The target was a hemerythrin family protein from Desulfovibrionaceae, with the sequence: MIAWDESLAVGVTEIDEQHQAIIRLINDLAARQGQAEEADAAKALAFLRAYLHDHFDLETELMLDLGYPELDAHRQQHELFANHVIFFEIEKEFGVVSEQMLADILVFLKEWFISHITQEDKALGEFVRVQAMSG

The starting antibody Fv, with its heavy chain (HC) and light chain (LC) each numbered sequentially, was: VH: QVQLVQSGAEVKKPGASVKVSCKASGYTFTYHDINWVRQAPGQGLEWMGWISPYYGSPNYAQKVQGRVTMTADTSTSTAYMDLRSLRSDDTAVYYCARLLPYRSRIRVAVWGQGTTVTVSS VL: DIVMTQTPLSLSVTPGQPASISCKSSQSPSSDFDPWYDYWYLQKPGQPPQLLIYKASNRASGVPDRFSGSGSGTDFTLKISRVEAEDVGIYYCMQKLLGLYTFGQGTKVEIK

Predicted structure:
């Protein structure tokens, strides 16, 4: 379980709102561990993946609008996540969604997402704040 | 300027496949998804899916899932849509598009000119 | 299975008069989906669609200020304050939600 804490806020309202929604989706997926409803877990995972893709689109659009100098490095972190999640979705499409697979996905999601928002997204949020003060 | 230029018209028989190309220019190809949208004669717009050139991953509309493959070649800045097992109700104009703007000063959605695909016996 | 419902499906407008097109999404959002975005396209005869409004209320580049968009959640509106002859065509709303794009059925706008 990930609890939202104000130390996770990056200071951009729409990004912080989406980060909170993503945390709730991860926690909902985690609450499904140990249940016999693998189809519901697969649906929840697909929903989370789609939400993260839209979230990454928001961040890309913001970085392009601002001319963010670290855009490519930031998007490389999105690529690392996307490649990992796509691999699990391919296995699901072949009818393999196990409790061990769900557990592995959840460990990855929790570790990657917290690292991403506390590092890459915080740096983006600081850039946005500095740009607003300059302008 | 941002452009999407599509391959030419195709006439196919039921059961065949069609592959439509979409060459992008005027922007960094890997920064935006390429969407595919079709329009049957006298009908509205139907979204078919997108391909992310950066991530290499597609997302398909449910109606075409299993019959379509969308790819991107970053070396030529070209997206492709391959539709298989064609039926007469696949007759449409097929567009590639960037559906969302990408710059705050220039809010541009860009559509290709369209590719007419006719499926008839 | 998201459905975007436009009303009306057809409009016949006297030049210089206002027009309004409504778009409603069938999907009930959970709190995890906010905010929602809507986009408006115009397809003139024989042309690909062109963007009018993005993210509910922002005019695309080169779009006259007689076009305005509003709304949020599941309900969105396009307004044309004074319809001109060049505004004829089919208007589509479009929603991006969870990696899926859905078009409305279209609203044909004609001059009386």
């Amino acid at each position: 379980m990930i609890a939202w804490d104000e130390s996770l806020a990056v200071g951009v309202t729409e990004i912080d709102e989406q980060h909170q929604a993503i945390i709730r989706l991860i926690n909902d997926l985690a609450a499904r561990q140990g249940q016999a409803e693998e189809a519901d877990a697969a649906k929840a995972l697909a929903f989370l993946r789609a939400y993260l893709h839209d979230h990454f689109d928001l961040e890309t659009e913001l970085m392009l609008d601002l001319g963010y100098p670290e855009l490519d490095a930031h998007r490389q972190q999105h690529e690392l996540f996307a490649n990992h999640v796509i691999f699990f979705e391919i296995e699901k499409e072949f009818g393999v969604v196990s409790e061990q697979m769900l557990a592995d996905i959840l460990v990855f999601l929790k570790e990657w997402f917290i690292s991403h928002i506390t590092q890459e997204d915080k740096a983006l949020g600081e850039f946005v704040r500095v740009q607003a003060m300059s302008g | 300027q941002v452009q999407l230029v599509q391959s030419g018209a195709e006439v196919k028989k039921p059961g065949a496949s069609v592959k439509v190309s979409c060459k992008a220019s005027g922007y960094t190809f890997t920064y935006h998804d390429i969407n595919w949208v079709r329009q049957a004669p006298g009908q509205g717009l139907e979204w078919m899916g997108w391909i992310s050139p950066y991530y290499g991953s597609p997302n398909y509309a449910q109606k075409v899932q299993g019959r379509v493959t969308m790819t991107a070649d970053t070396s030529t800045s070209t997206a492709y849509m391959d539709l298989r097992s064609l039926r007469s109700d696949d007759t449409a104009v097929y567009y590639c598009a960037r559906l969302l703007p990408y710059r705050s000063r220039i809010r541009v959605a860009v559509w290709g000119q369209g590719t007419t695909v006719t499926v008839s016996s | 299975d998201i459905v975007m419902t436009q009303t009306p499906l057809s409009l016949s407008v006297t030049p210089g008069q206002p027009a309004s097109i409504s778009c409603k999404s069938s999907q009930s959002p959970s709190s995890d989906f906010d905010p929602w975005y809507d986009y408006w396209y115009l397809q003139k005869p024989g042309q690909p669609p062109q963007l009018l409004i993005y993210k509910a209320s922002n005019r695309a580049s080169g779009v006259p200020d007689r076009f305005s968009g509003s709304g949020s959640g599941t309900d969105f509106t396009l307004k044309i304050s004074r319809v001109e002859a060049e505004d004829v065509g089919i208007y589509y709303c479009m929603q991006k939600l969870l990696g899926l794009y859905t078009f409305g059925q279209g609203t044909k706008v004609e001059i009386k």

All structures and changes in binding described here came from computation, not from measurement.

## Step 1: HC T30L

The replacement HC T30L, in CDR-H1, was far inferior to the starting design by the score and was discarded. The threonine residue had formed a backbone hydrogen bond with target R75. With leucine, the complex could not be modelled reliably, so any preference for a small or polar side chain here remained an inference.

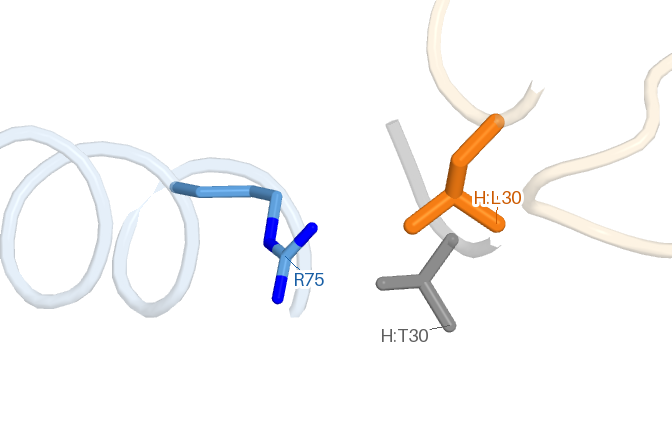
HC T30L is shown beside target R75, with the old side chain in gray, the new one in orange and the target in blue. Here and below, any dashes link polar atoms that lie close in one sampled model; only those that persist from model to model count as bonds in the text.

## Step 2: LC P35I

LC P35I, in CDR-L1, outperformed the starting design in silico and became the parent for subsequent steps. The proline had made no consistent contact, whereas isoleucine rested against target Q18, and HC Y102 gained a contact with target D57. The larger side chain probably extended the interface, although freeing the backbone from the proline ring may also have helped.

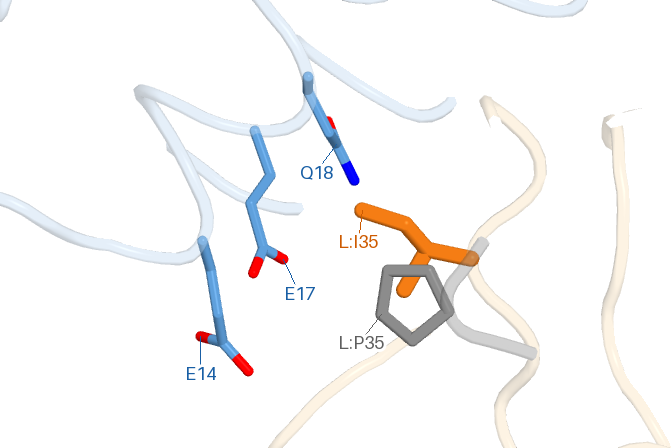
LC P35I is shown with target E14, E17 and Q18.

## Step 3: HC I106G

With HC I106G, in CDR-H3, the modelled interaction became weaker, and the parent was retained. The isoleucine had only grazed target D65, and glycine made no lasting contact. Nearby, however, HC Y102 separated from target D57 and L58, and HC R103 from L58. Glycine may have loosened a loop conformation that held these neighbours against the target.

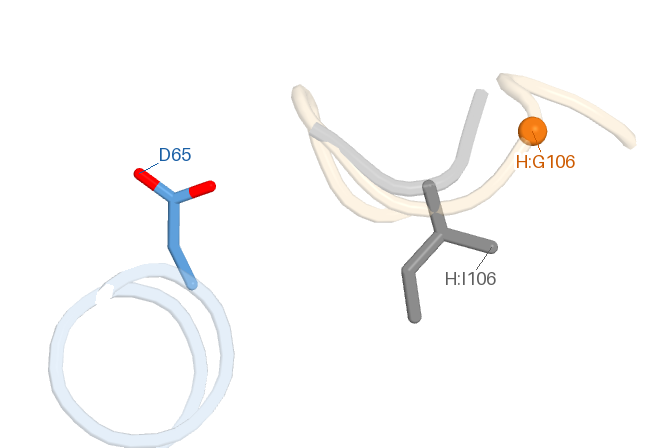
HC I106G is shown next to target D65.

## Step 4: LC F33K

LC F33K, in CDR-L1, underperformed the parent in silico and was dropped. The phenylalanine had lain against target A21, F47 and Y51, with a backbone hydrogen bond to Y51. Lysine instead met target R24, a residue of like charge. HC R105 gained a hydrogen bond to the backbone of target D65, but HC Y102 and R103 lost contacts. Removing an aromatic ring from a largely nonpolar patch was a likely cause.

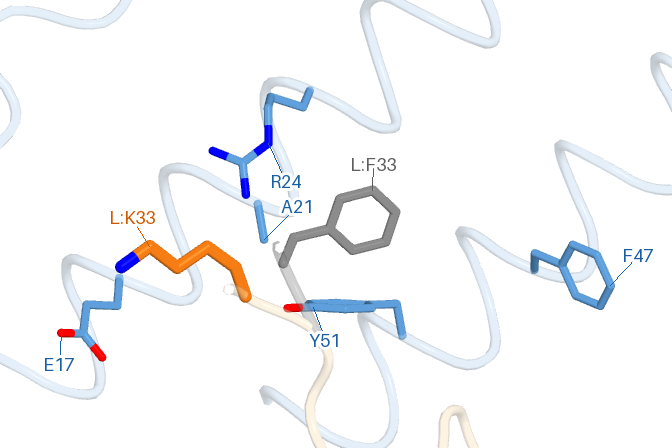
LC F33K is shown among target E17, A21, R24, F47 and Y51.

## Step 5: HC S104H

The CDR-H3 replacement HC S104H was inferior by the score and was not kept. Serine had made marginal contact with target E61 and D65, and histidine merely brushed D65. Meanwhile, HC Y102 and R103 left target L58, and LC I35 left target Q18. The bulkier ring appeared to disturb the surrounding fit while adding little of its own.

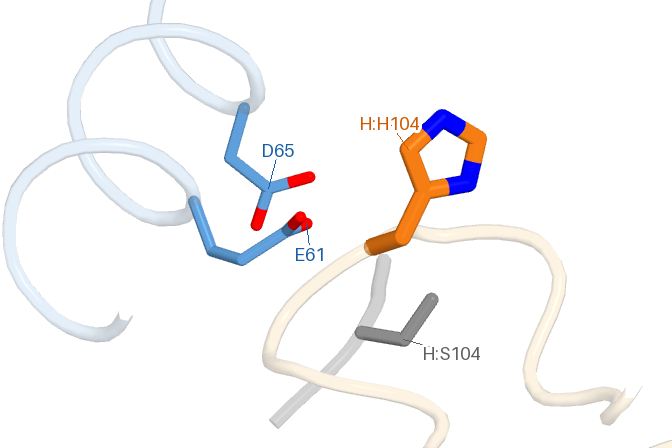
HC S104H is shown with target E61 and D65.

## Step 6: HC S52T

HC S52T, in CDR-H2, weakened the modelled interaction, leaving the parent unchanged. Threonine formed a hydrogen bond with target H53, which serine had scarcely reached, and LC I35 gained contact with target Y51. However, HC Y54 lost its hydrogen bond to the backbone of target R75, and LC F33 lost contact with target A21. These mixed changes did not clearly explain the result.

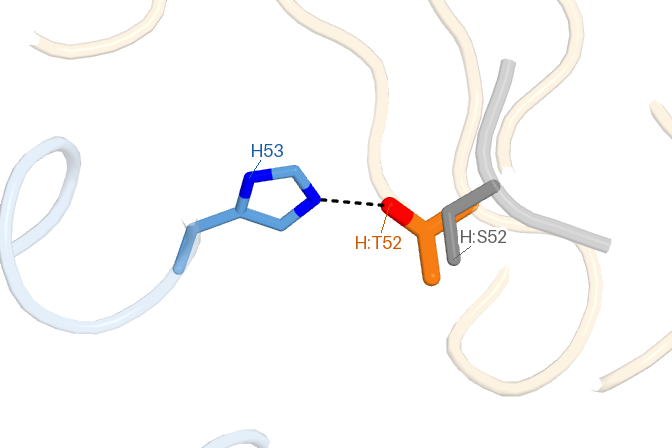
HC S52T is shown beside target H53.

## Step 7: HC Y31E

HC Y31E, in CDR-H1, underperformed by a wide margin in silico and was rejected. The tyrosine had fitted against target L64, L71 and R75 while hydrogen bonding to D72. No dependable structure emerged for the variant. Glutamate would plausibly have covered the leucines poorly and brought a negative charge close to target D72.

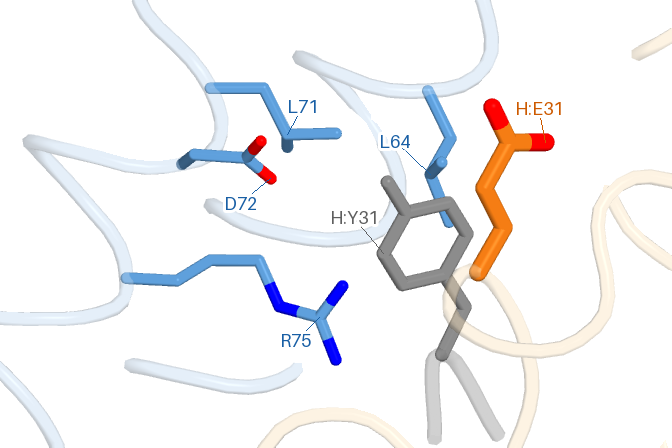
HC Y31E is shown with target L64, L71, D72 and R75.

## Step 8: LC I35N

By the score, LC I35N was inferior to the parent, so isoleucine stayed in CDR-L1. Asparagine exchanged the contact with target Q18 for packing and a hydrogen bond with target Y51. Elsewhere, HC Y102 parted from target D57, and HC R103 lost its backbone hydrogen bond with target E61. The new polar contact apparently did not compensate for these losses.

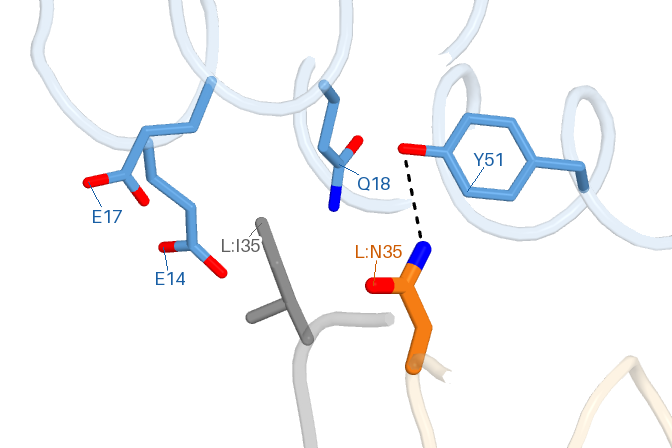
LC I35N is shown with target E14, E17, Q18 and Y51.

## Step 9: HC Y54F

The modelled interaction grew stronger with HC Y54F, in CDR-H2, which was carried forward alongside LC P35I. Phenylalanine preserved the ring contacts with target R75 and E79 but gave up the hydrogen bond to the R75 backbone. LC I35 also reached target Y51, while LC F33 left target A21. The hydroxyl was evidently dispensable, perhaps because its hydrogen bond did not repay the cost of shedding water.

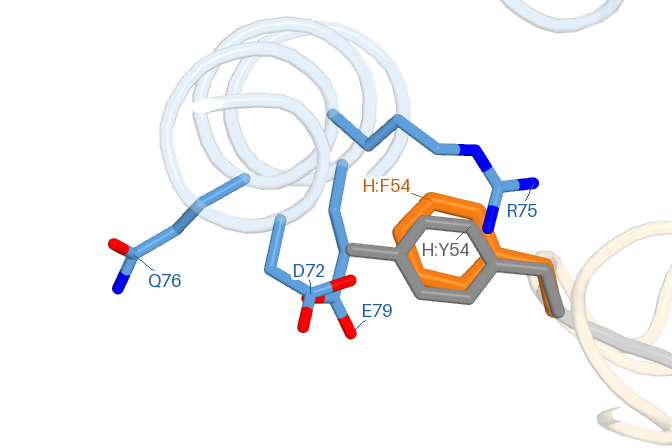
HC Y54F is shown with target D72, R75, Q76 and E79.

## Step 10: HC I106G

HC I106G, repeated on the new parent, again underperformed in silico and was set aside. The faint contact with target D65 disappeared, and although HC S104 now settled against D65, HC Y102 once more lost target L58. This recurrence supported the idea that the isoleucine mattered mainly for the shape of CDR-H3.

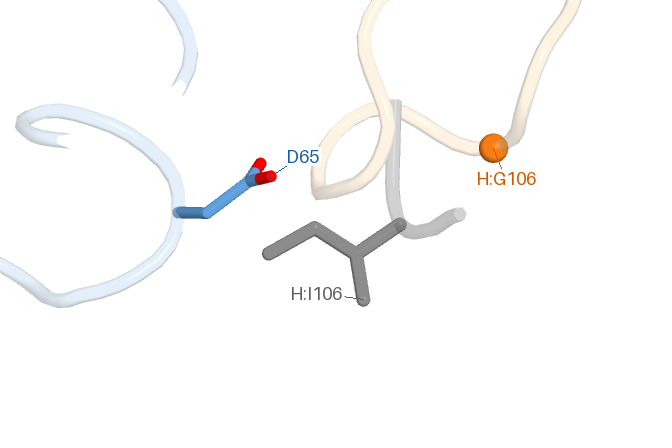
HC I106G is shown near target D65.

## Step 11: LC F33Y

LC F33Y was about level with the parent by the score and was not adopted. In this parent, the phenylalanine touched target R24, L25, D28 and F47. Tyrosine occupied much the same site, exchanging D28 for A21, and HC Y31 gained contact with target R75. Taken with the lysine variant, this suggested that the ring mattered and that a hydroxyl was simply tolerated.

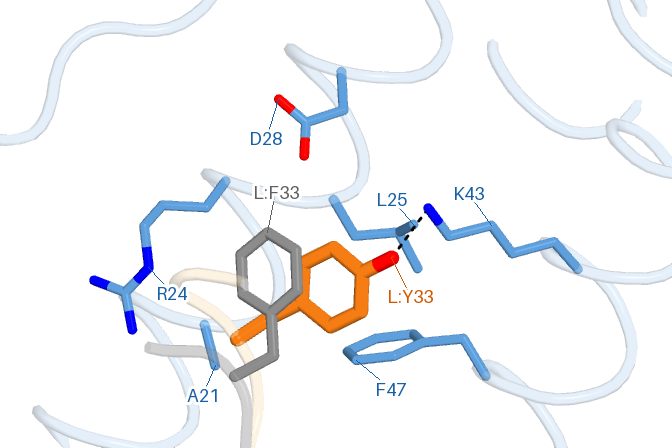
LC F33Y is shown among target A21, R24, L25, D28, K43 and F47.

## Step 12: HC F54E

HC F54E made the modelled interaction weaker, and phenylalanine was retained. Where the ring had lain along target R75 and E79, glutamate formed a salt bridge with R75 but sat close to the negative charge of E79. HC Y31 gained contact with R75, and target D54 acquired a hydrogen bond from HC Y102 while losing one from the LC G99 backbone. Repulsion and lost ring packing probably outweighed the salt bridge.

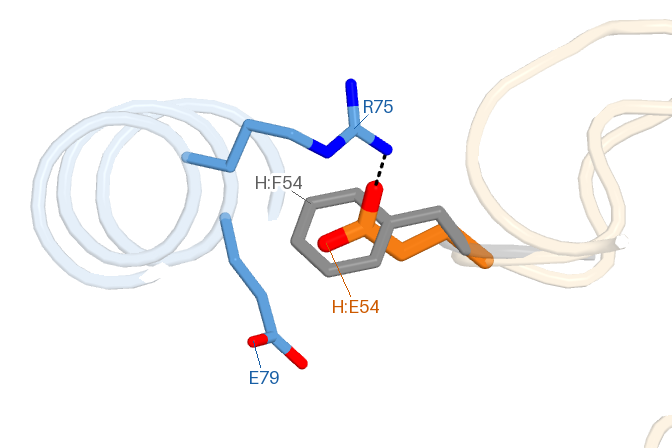
HC F54E is shown with target R75 and E79.

## Step 13: HC W50L

The CDR-H2 replacement HC W50L proved inferior by the score and was discarded. Tryptophan had leaned against target H53, whereas leucine made no persistent contact with the target. The smaller side chain was presumably too short to take the place of the broad indole ring.

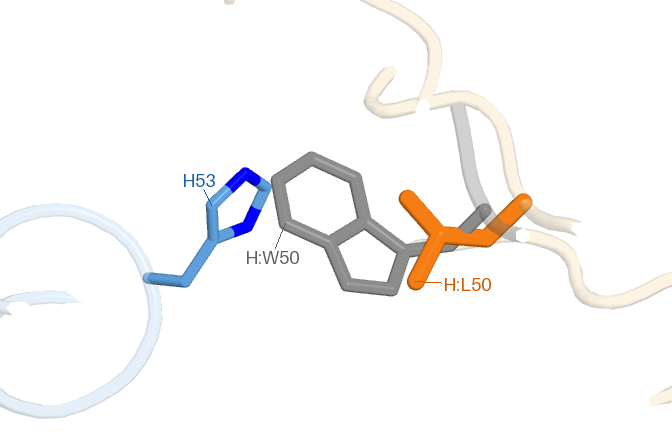
HC W50L is shown next to target H53.

## Step 14: LC K55F

With LC K55F, in CDR-L2, the modelled interaction became much weaker, and the parent stood. The lysine had formed a salt bridge with target E14, and phenylalanine found no stable partner. HC Y102 also lost contact with target L58, and both HC Y102 and R103 lost backbone hydrogen bonds with target E61. The lysine may therefore have both complemented this acidic surface and helped to seat CDR-H3.

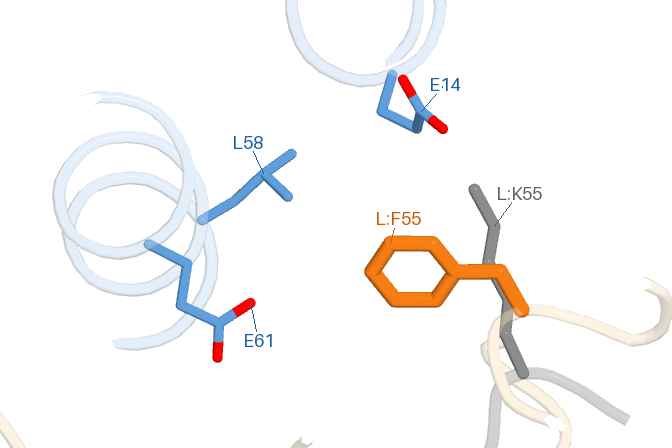
LC K55F is shown with target E14, L58 and E61.

## Step 15: HC Y31N

HC Y31N underperformed the parent in silico and was not carried forward. Asparagine still touched target L64 and formed a hydrogen bond with R75, but it lacked the tyrosine's contact with L71 and hydrogen bond to D72. Together with the glutamate variant, this suggested that the site favored a long aromatic side chain with a polar tip.

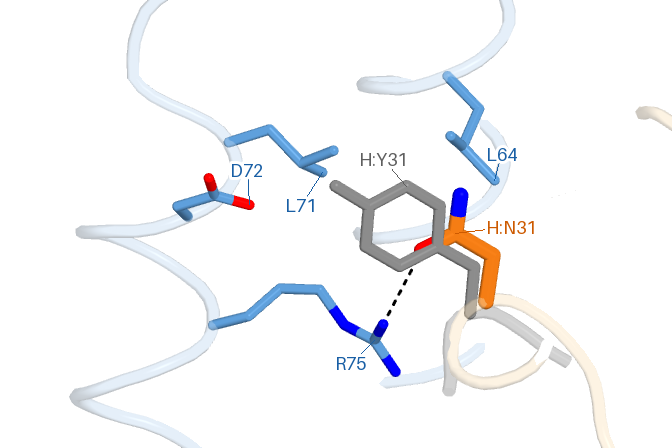
HC Y31N is shown with target L64, L71, D72 and R75.

## Step 16: LC L98V

LC L98V, in CDR-L3, was superior by the score and was incorporated into the parent. Valine kept the leucine's contacts with target F47 and Y51 and added A50, although LC I35 moved away from target Q18. The shorter, beta-branched side chain may have sat more snugly against this nonpolar stretch of helix.

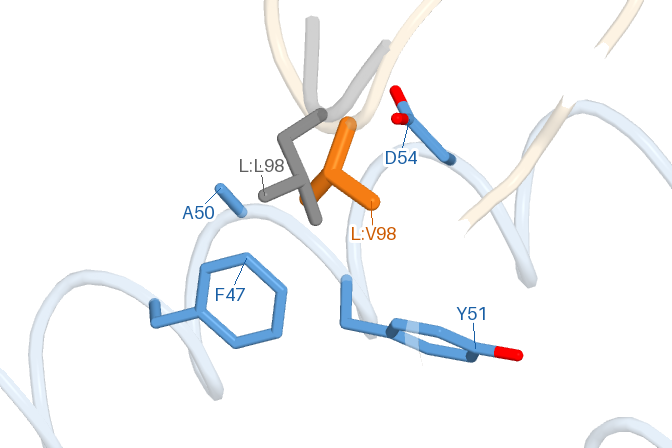
LC L98V is shown with target F47, A50, Y51 and D54.

## Step 17: HC H32Q

HC H32Q, in CDR-H1, left the modelled interaction essentially unchanged, and histidine was kept. Its hydrogen bond to target E61 gave way to glancing contacts between glutamine and target T60, E61 and L64. That bond apparently contributed little, or the light contacts made up for it.

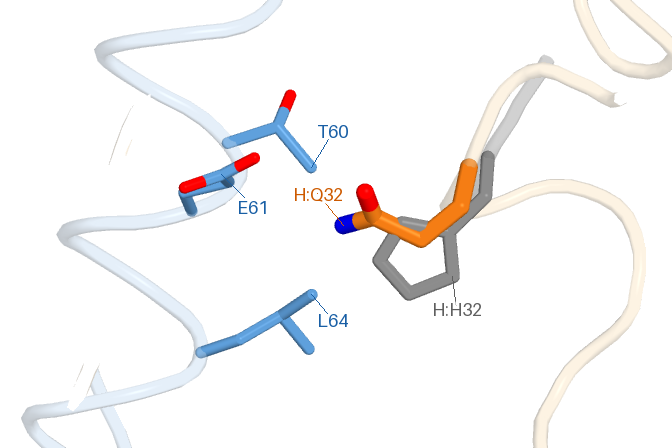
HC H32Q is shown with target T60, E61 and L64.

## The resulting design

The best design combined HC Y54F with LC P35I/L98V and far outperformed the starting antibody in silico, with a confidently predicted interface.

Its sequence was: VH: QVQLVQSGAEVKKPGASVKVSCKASGYTFTYHDINWVRQAPGQGLEWMGWISPFYGSPNYAQKVQGRVTMTADTSTSTAYMDLRSLRSDDTAVYYCARLLPYRSRIRVAVWGQGTTVTVSS VL: DIVMTQTPLSLSVTPGQPASISCKSSQSPSSDFDIWYDYWYLQKPGQPPQLLIYKASNRASGVPDRFSGSGSGTDFTLKISRVEAEDVGIYYCMQKLVGLYTFGQGTKVEIK

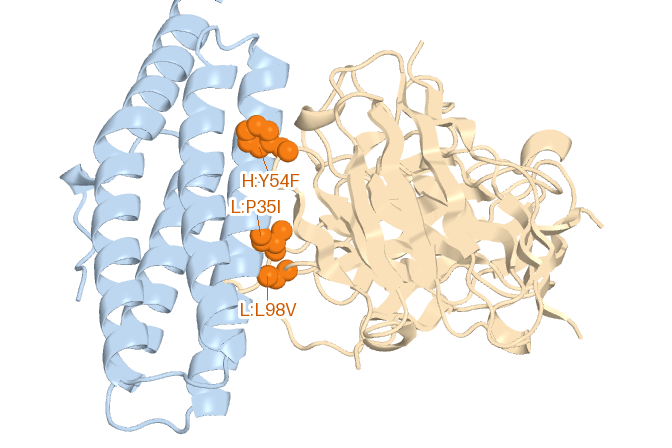
The whole final complex is shown with the target in pale blue, the binder in pale orange and the side chains that differ from the start as orange spheres.

On this helical target surface, the predictions favored aromatic side chains at several positions. Tyrosine at HC 31 spanned target L64, L71 and D72, tryptophan at HC 50 met target H53, and phenylalanine at HC 54 lay along target R75 and E79. Around target F47 and Y51, they favored phenylalanine or tyrosine at LC 33, isoleucine at LC 35 and valine at LC 98.

Basic residues complemented the target's acidic side chains. Lysine was strongly preferred to phenylalanine at LC 55, although its salt bridge with target E14 was not among the final model's contacts. In that model, HC R107 paired with target E61 and D65, and LC K96 with target D54, but neither position was varied.

The predictions disfavored exchanging the interface rings for charged or smaller residues, especially glutamate near target D72 or E79. They also disfavored the larger side chains tried at HC T30, S52 and S104, and glycine at HC 106. A new hydrogen bond or salt bridge was not enough when it came at the expense of existing packing.